Tuning a minibinder against a tail assembly chaperone

The starting design is a 67-residue minibinder with three helices, modelled against a tail assembly chaperone from Alphaproteobacteria. Its third helix lays a row of hydrophobic side chains across the target, with its first helix making contact alongside.

Target sequence: MSNKVKGKIDFDVDGETYTLQFTANGFCELEAESGLTPGQFLKRLEDRGDEDLSFKDVRLLFWAGLQEHHEDLTQRDAGRLITDIGGIVVALEKLGEAVNLSMPDAPKGGKGKAGKKPAKRTQTGRRSSKAG

Starting design: MSLEERMREAYAALGENVLRTARERMSPEDYRRFAERVRQYPPDRSSVKAMLILIMLALIFMMFYLN

Structure prediction before any mutation:
């Protein structure tokens, strides 16, 4: 029983659709490409200043998130895609959203709706509120 | 909405969801340590670094606790 449907973010560049999704494969590719475990990569991010490292680190992470569906893309390709979608901030938003969608929804599904509309057996299913 | 506002919303949404999920899956001691680490990097000055670090913390959490 897999949750692979969650955590996917699609975007289009030049008529091509790309899918961003972090999986175990993406972690393996990140480690292989960087030579660092995920924890070591995090420490490198913490130790570096904000100024110049953000693009290369964002590019590498973005590239890793593309590997599940786009094994052929290089880091150079990922850098071009980041530019084409609007830059580092947009790339990070998409990465965060993909990771956020990979988290389980809140277990109290459906509560918090204002209406008591479901009086009996309603065919309308509950909708989980996902942060966008 | 500006890109900066969208980044702050994305950061807040991810942080809230990661911490909620971590509280459900981690021991209390591990959760406290994890939550303190998440809070070390608020997005008030460098939202790019903060978000990148939060994403990595979330990914590491996923690797060990969510498969």
């Amino acid at each position: 029983m897999s949750n692979k449907v969650k955590g996917k973010i699609d975007f289009d560049v030049d008529g091509e659709t790309y899918t961003l999704q972090f999986t175990a494969n993406g972690f393996c590719e990140l480690e292989a490409e960087s030579g660092l475990t995920p924890g070591q990569f995090l420490k490198r991010l913490e130790d570096r200043g904000d100024e110049d490292l953000s693009f290369k680190d964002v590019r590498l992470l973005f590239w890793a998130g593309l590997q599940e569906h786009h094994e052929d893309l290089t880091q150079r390709d990922a850098g071009r895609l980041i530019t084409d979608i609007g830059g580092i901030v947009v790339a990070l938003e998409k990465l965060g959203e993909a990771v956020n969608l990979s988290m389980p929804d809140a277990p109290k599904g459906g509560k918090g709706k204002a209406g008591k509309k479901p009086a009996k057996r309603t065919q309308t299913g509950r909708r989980s509120s996902k942060a966008g | 909405m500006s890109l900066e506002e969208r980044m702050r919303e994305a950061y807040a949404a991810l942080g809230e969801n990661v911490l909620r999920t971590a509280r459900e899956r981690m021991s209390p001691e591990d959760y406290r340590r994890f939550a303190e680490r998440v809070r070390q990097y608020p997005p008030d000055r460098s939202s790019v670094k903060a978000m990148l670090i939060l994403i990595m913390l979330a990914l590491i959490f996923m690797m060990f606790y969510l498969n």

Binder L52, I55, M56 and L59 meet a nonpolar surface that includes target F27, L45, L61 and V99. Binder N17 hydrogen bonds to target N100, and basic side chains pair with target E46, D50 and E93.

All structures and binding effects here are computed, not measured. Each step mutates the working design, meaning the best so far, and only improvements are carried forward.

1. Would the L14K and L66I variant be predicted to bind less well than the starting design? Result: Yes, far less well. Binder L14 rests against target V99, while the lysine leaves it for target G96 and E97. Binder I66 keeps target P104 but loses M103. Giving up these nonpolar contacts probably hurts, though neither mutation is tested alone.

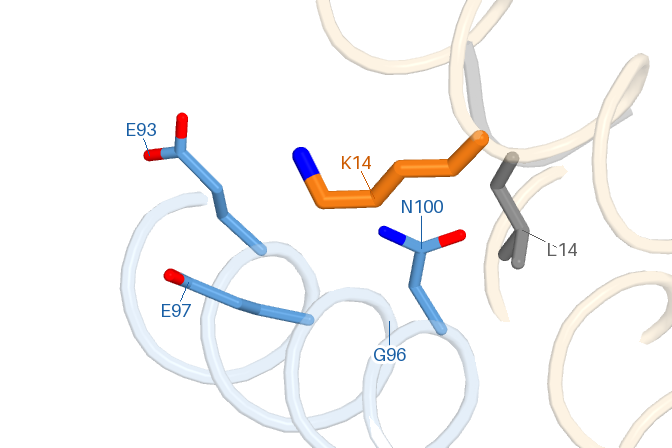
L14K near target G96, E97 and N100, with the old binder laid onto the new pose, the old side chain gray, the new one orange and target residues blue. These views use one predicted model apiece and draw its polar contacts as dashes; the description keeps to bonds found in a majority of the models.

2. Does predicted binding rise after A58K and L66F? Result: No, it falls steeply. Binder A58 only grazes target V99 and M103, whereas lysine presses against V99, probably a poor neighbour for a charge. Binder F66 loses target P104, and binder N17 and V18 both let go of target M103.

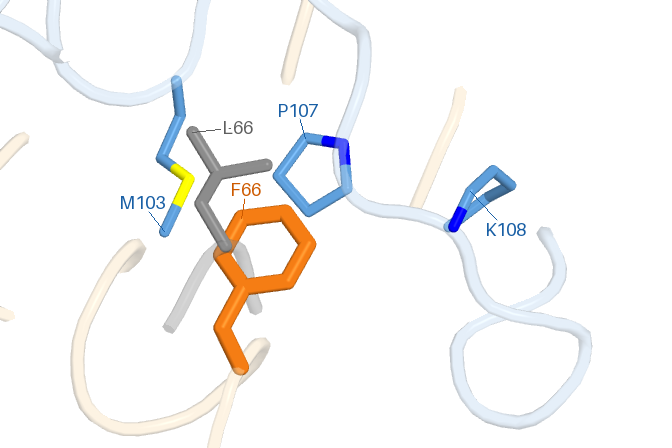
L66F near target M103, P107 and K108, with the old binder laid onto the new pose.

3. True or false: L52E and L66F change predicted binding very little? Result: False; it deteriorates sharply. Binder L52 sits among target L45, V58 and L92. Glutamate finds a salt bridge to target R48, but loses L45 and lies near the negative D57, likely a bad trade. Binder F66 loses target M103, and the pose shifts.

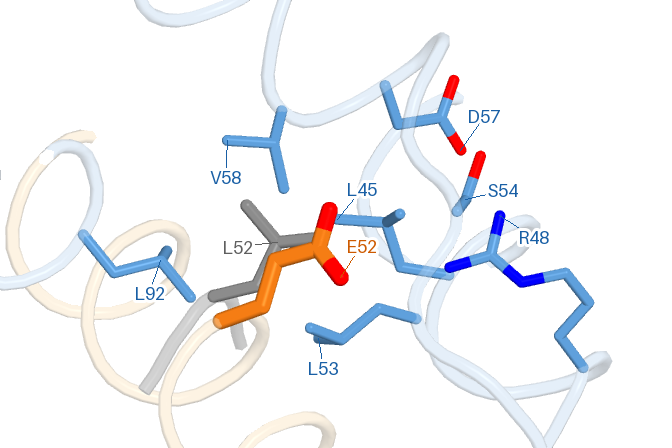
L52E among target L45, R48, D57, V58 and L92.

4. How would you characterise the impact of V48E and L59Q on the bound state? Result: Its predicted stability is about the same, so neither is kept. Binder E48 stays against target L92 and exchanges I88 for L53 and V89. Binder Q59 meets target F22, F27 and V99 just as leucine does, which may explain why a polar side chain of similar size is tolerated.

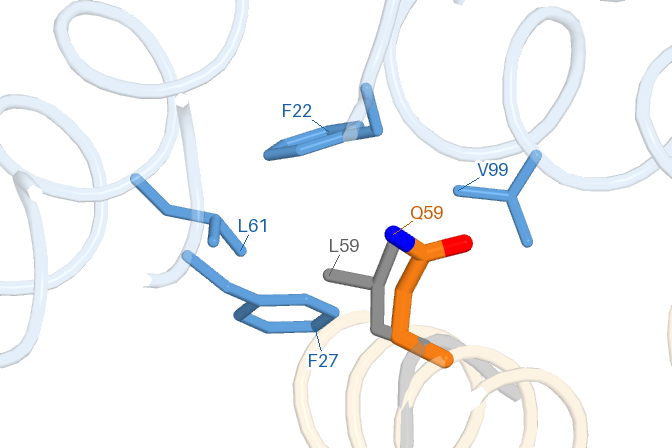
L59Q beside target F22, F27, L61 and V99.

5. Is predicted binding impaired by L14Y and T21F? Result: Yes, severely. On the first helix, binder Y14 trades target N100 for G96, while binder F21 keeps target M103 and P104. Binder R20 loses its hydrogen bond to the backbone of target P104. Two added rings may be more than this helix can seat.

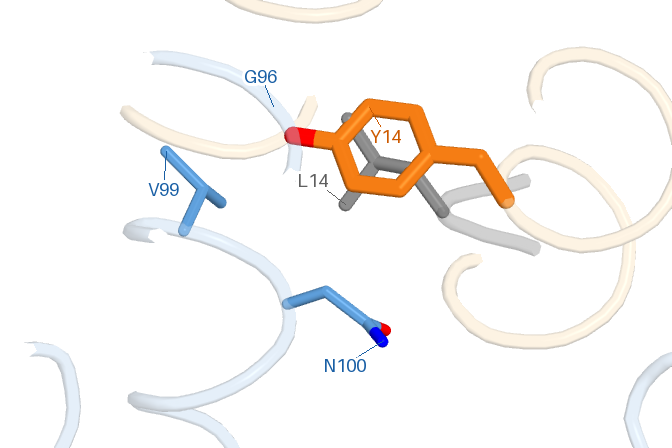
L14Y beside target G96, V99 and N100.

6. Would a variant with L52I, M56F and L59W be expected to bind less well than the working design? Result: Yes, less well. In the centre of the interface, binder I52 loses target L92, binder F56 swaps target L61 for F27, and binder W59 leaves target V99 while reaching G26, L61 and A64. All three remain hydrophobic, so shape is the likelier problem.

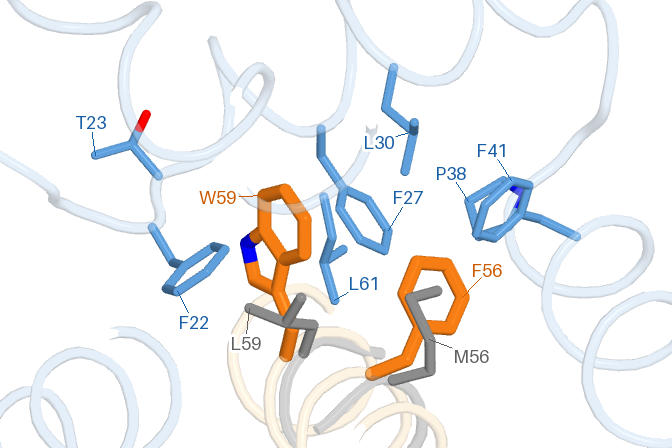
M56F and L59W among target F22, F27, L30, P38, F41 and L61.

7. Does computed binding rise after V48A, K49R and M63I? Result: Yes, it rises, and all three join the working design. Binder R49 keeps the salt bridge to target D50, and its backbone hydrogen-bond partners change from target E46 and R48 to E46 and G49. Binder I63 adds target P38 to F27, while the small A48 largely withdraws from the interface. The new contacts may outweigh that retreat, but the credit is shared.

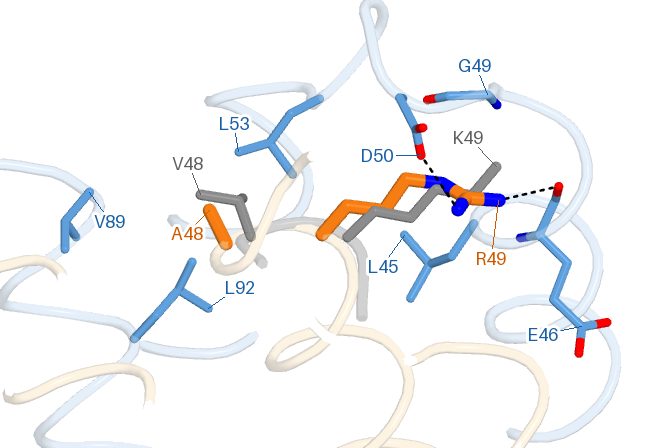
K49R and V48A near target E46, G49, D50, L53 and L92.

8. True or false: R25Y, R49K and L52F change modelled binding very little? Result: True, so the working design stands. Binder F52 extends beyond target L45 and L92 to F41, L53, D57, V58 and L61. Binder K49, however, loses arginine's hydrogen bonds and its salt bridge to target D50, so gain and loss may cancel. Binder position 25 only brushes target P104 either way.

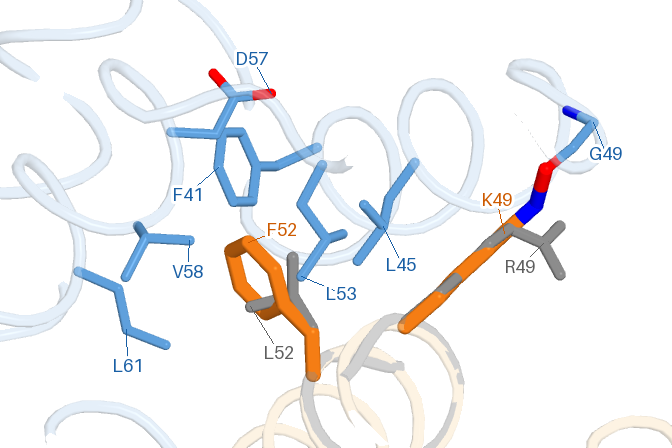
L52F and R49K near target F41, L45, G49, L53 and V58.

9. What do T21N, M56Y and A58Y do to the bound state? Result: It is predicted to be strongly destabilised. Binder Y56 hydrogen bonds to the backbone of target P38 but, like phenylalanine in step 6, loses L61. Flexible methionine may fit this spot better than a ring. Binder N21 settles against target P104, Y58 makes little contact, and N17 loses its hydrogen bond to the backbone of target N100.

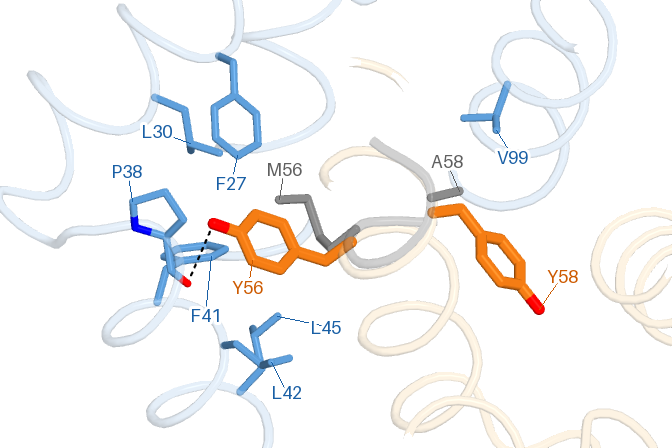
M56Y and A58Y near target F27, P38, F41 and V99, with the old binder laid onto the new pose.

10. Is computed binding impaired by A58K and I63Y? Result: Yes, badly. Binder K58 again brings a charged side chain against target V99, while binder L14 loses that contact and N17 loses a hydrogen bond to target N100. Binder Y63 gives up target P38 for T23 and a hydrogen bond to the F22 backbone. The echo of step 2 casts suspicion on the lysine without isolating it.

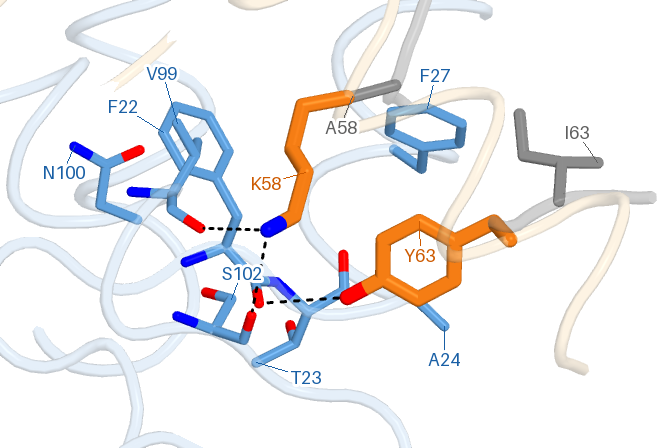
I63Y and A58K near target F22, T23, F27 and V99.

11. Would the M7L and M51A variant be predicted to bind less well than the working design? Result: Yes, less well. Binder L7 keeps target V89 and L92 and adds E93. Binder M51 lies against target L92 and G96, but alanine makes no lasting contact, so the shortened side chain is the likelier cause.

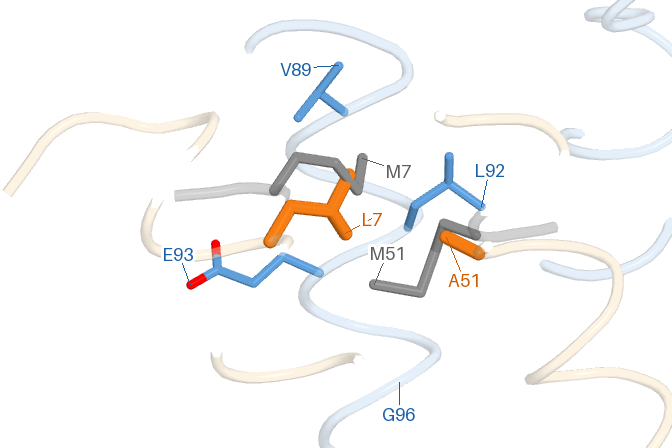
M7L and M51A beside target V89, L92, E93 and G96.

12. Does predicted binding rise after L14F and L52F? Result: No, it stays flat. Binder F14 retains target V99 and N100 and adds G96, and binder F52 spreads as widely as in step 8. Meanwhile binder I53 loses target E46 and binder M56 loses target L45. The ring at 52 may gain ground partly at its neighbours' expense.

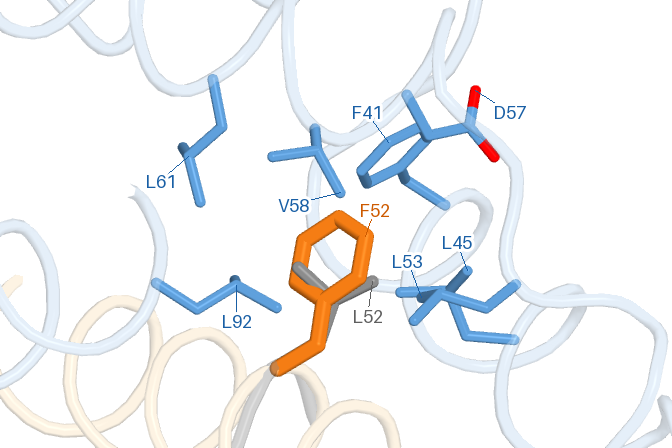
L52F among target F41, L45, L53, V58, L61 and L92.

13. True or false: M7L and L57R change predicted binding very little? Result: False; it improves, and both are kept. Binder R57 preserves leucine's contact with target L42 and forms a salt bridge to E46, which loses its polar links to binder R37 and Y41. Arginine's long stem and charged tip seem suited to this mixed site. Binder L7 touches the same residues as in step 11, so the different outcome probably reflects its partner mutation.

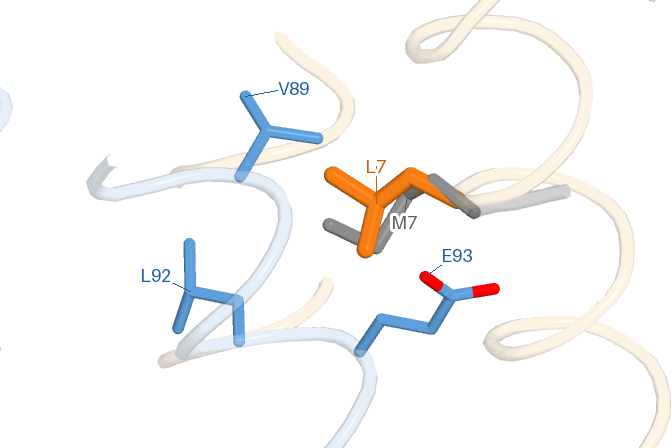
M7L beside target V89, L92 and E93.

14. How do L7V, A48V and R57V affect the bound state? Result: The modelled complex is greatly destabilised. Binder V7 keeps only target V89, losing L92 and E93. Binder V57 still touches target L42 but cannot pair with E46, and binder R49 loses its hold on target G49. Restored contacts between binder V48 and target L92, and between binder R37 and target E46, apparently do not compensate.

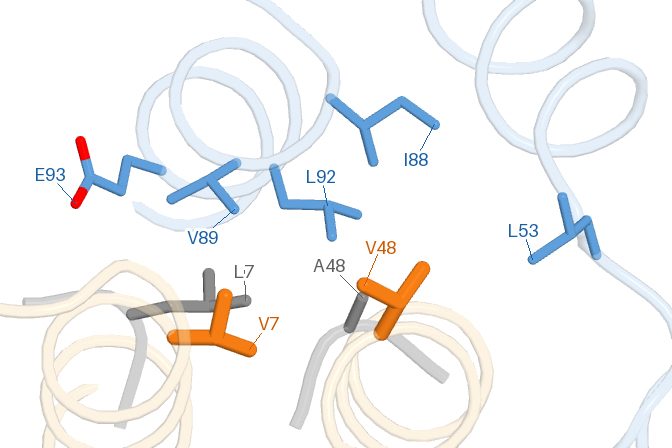
L7V and A48V near target L53, V89, L92 and E93.

15. Is predicted binding impaired by M62V and I63F? Result: No, it is preserved, though with no gain to keep. Binder V62 meets target S102 and M103 as methionine does. Binder F63 stays on target F27 and trades P38 for F22 and T23. This end of the third helix seems to accept several nonpolar shapes.

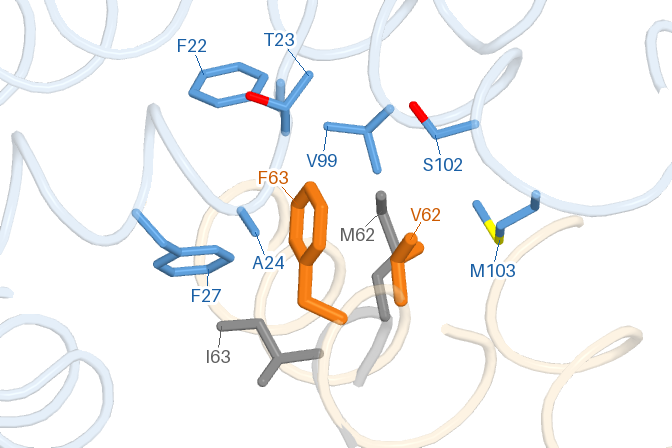
I63F and M62V near target F22, T23, F27, S102 and M103.

16. Would the S46N and I60V variant be expected to bind less well than the working design? Result: No, it is predicted to bind better, and both are kept. In the loop before the third helix, binder S46 scarcely reaches target D50, whereas asparagine hydrogen bonds to its backbone. Binder R45 also gains a salt bridge to target E51. Binder V60 retains target P38 and L42, so the loop is the more plausible, though unproven, source of the gain.

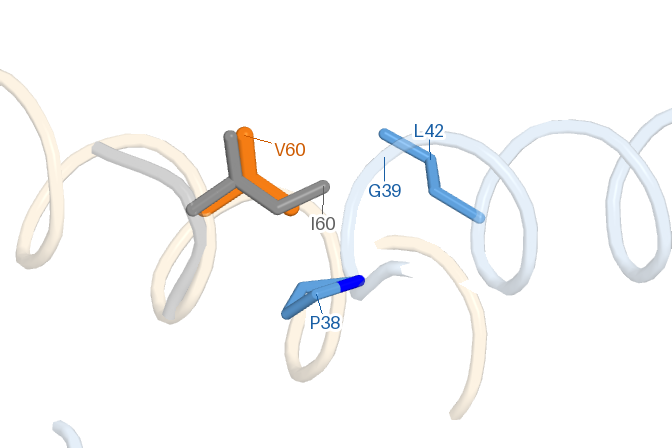
I60V beside target P38, G39 and L42.

The best design carries M7L, S46N, V48A, K49R, L57R, I60V and M63I. It is predicted to bind far better than the start, and its interface is modelled with confidence.

Final design: MSLEERLREAYAALGENVLRTARERMSPEDYRRFAERVRQYPPDRNSARAMLILIMRALVFMIFYLN

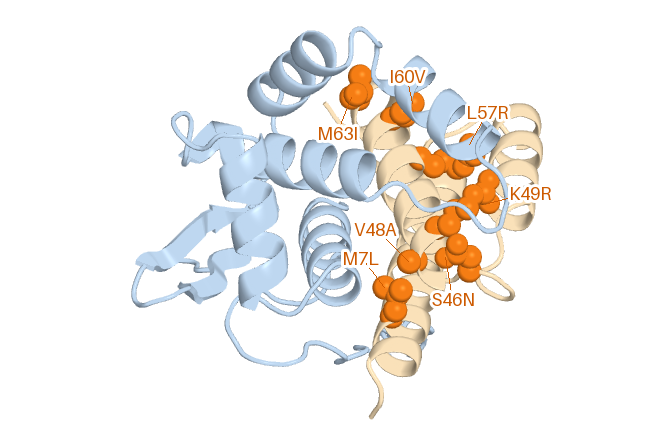
The whole final complex, with the target pale blue, the binder pale orange and side chains that differ from the start as orange spheres.

So what does this target want? The predictions favor a hydrophobic third helix, with binder L52, I55, M56, L59, V60 and I63 covering the surface around target F27, P38, L42, L45, L92 and V99. Binder F61, M62 and L66 extend that cover to target M103. On the first helix, they favor leucine at binder position 7, leucine or phenylalanine at 14, and N17 hydrogen bonding to target N100.

Around this core, they favor polar partners for the target's acidic residues: binder R6 for target E93, binder R57 for target E46, and binder R45, N46 and R49 for the target loop carrying D50 and E51. Alanine is enough at binder position 48.

Because the mutations come in groups, the warnings are inferences. On the binder, the predictions argue against a negative charge at 52, lysine at 14 or 58, aromatic rings at 56, and shortening 7 to valine or 51 to alanine. Phenylalanine at 52 or 63 is tolerated, but its extra bulk comes with no predicted gain.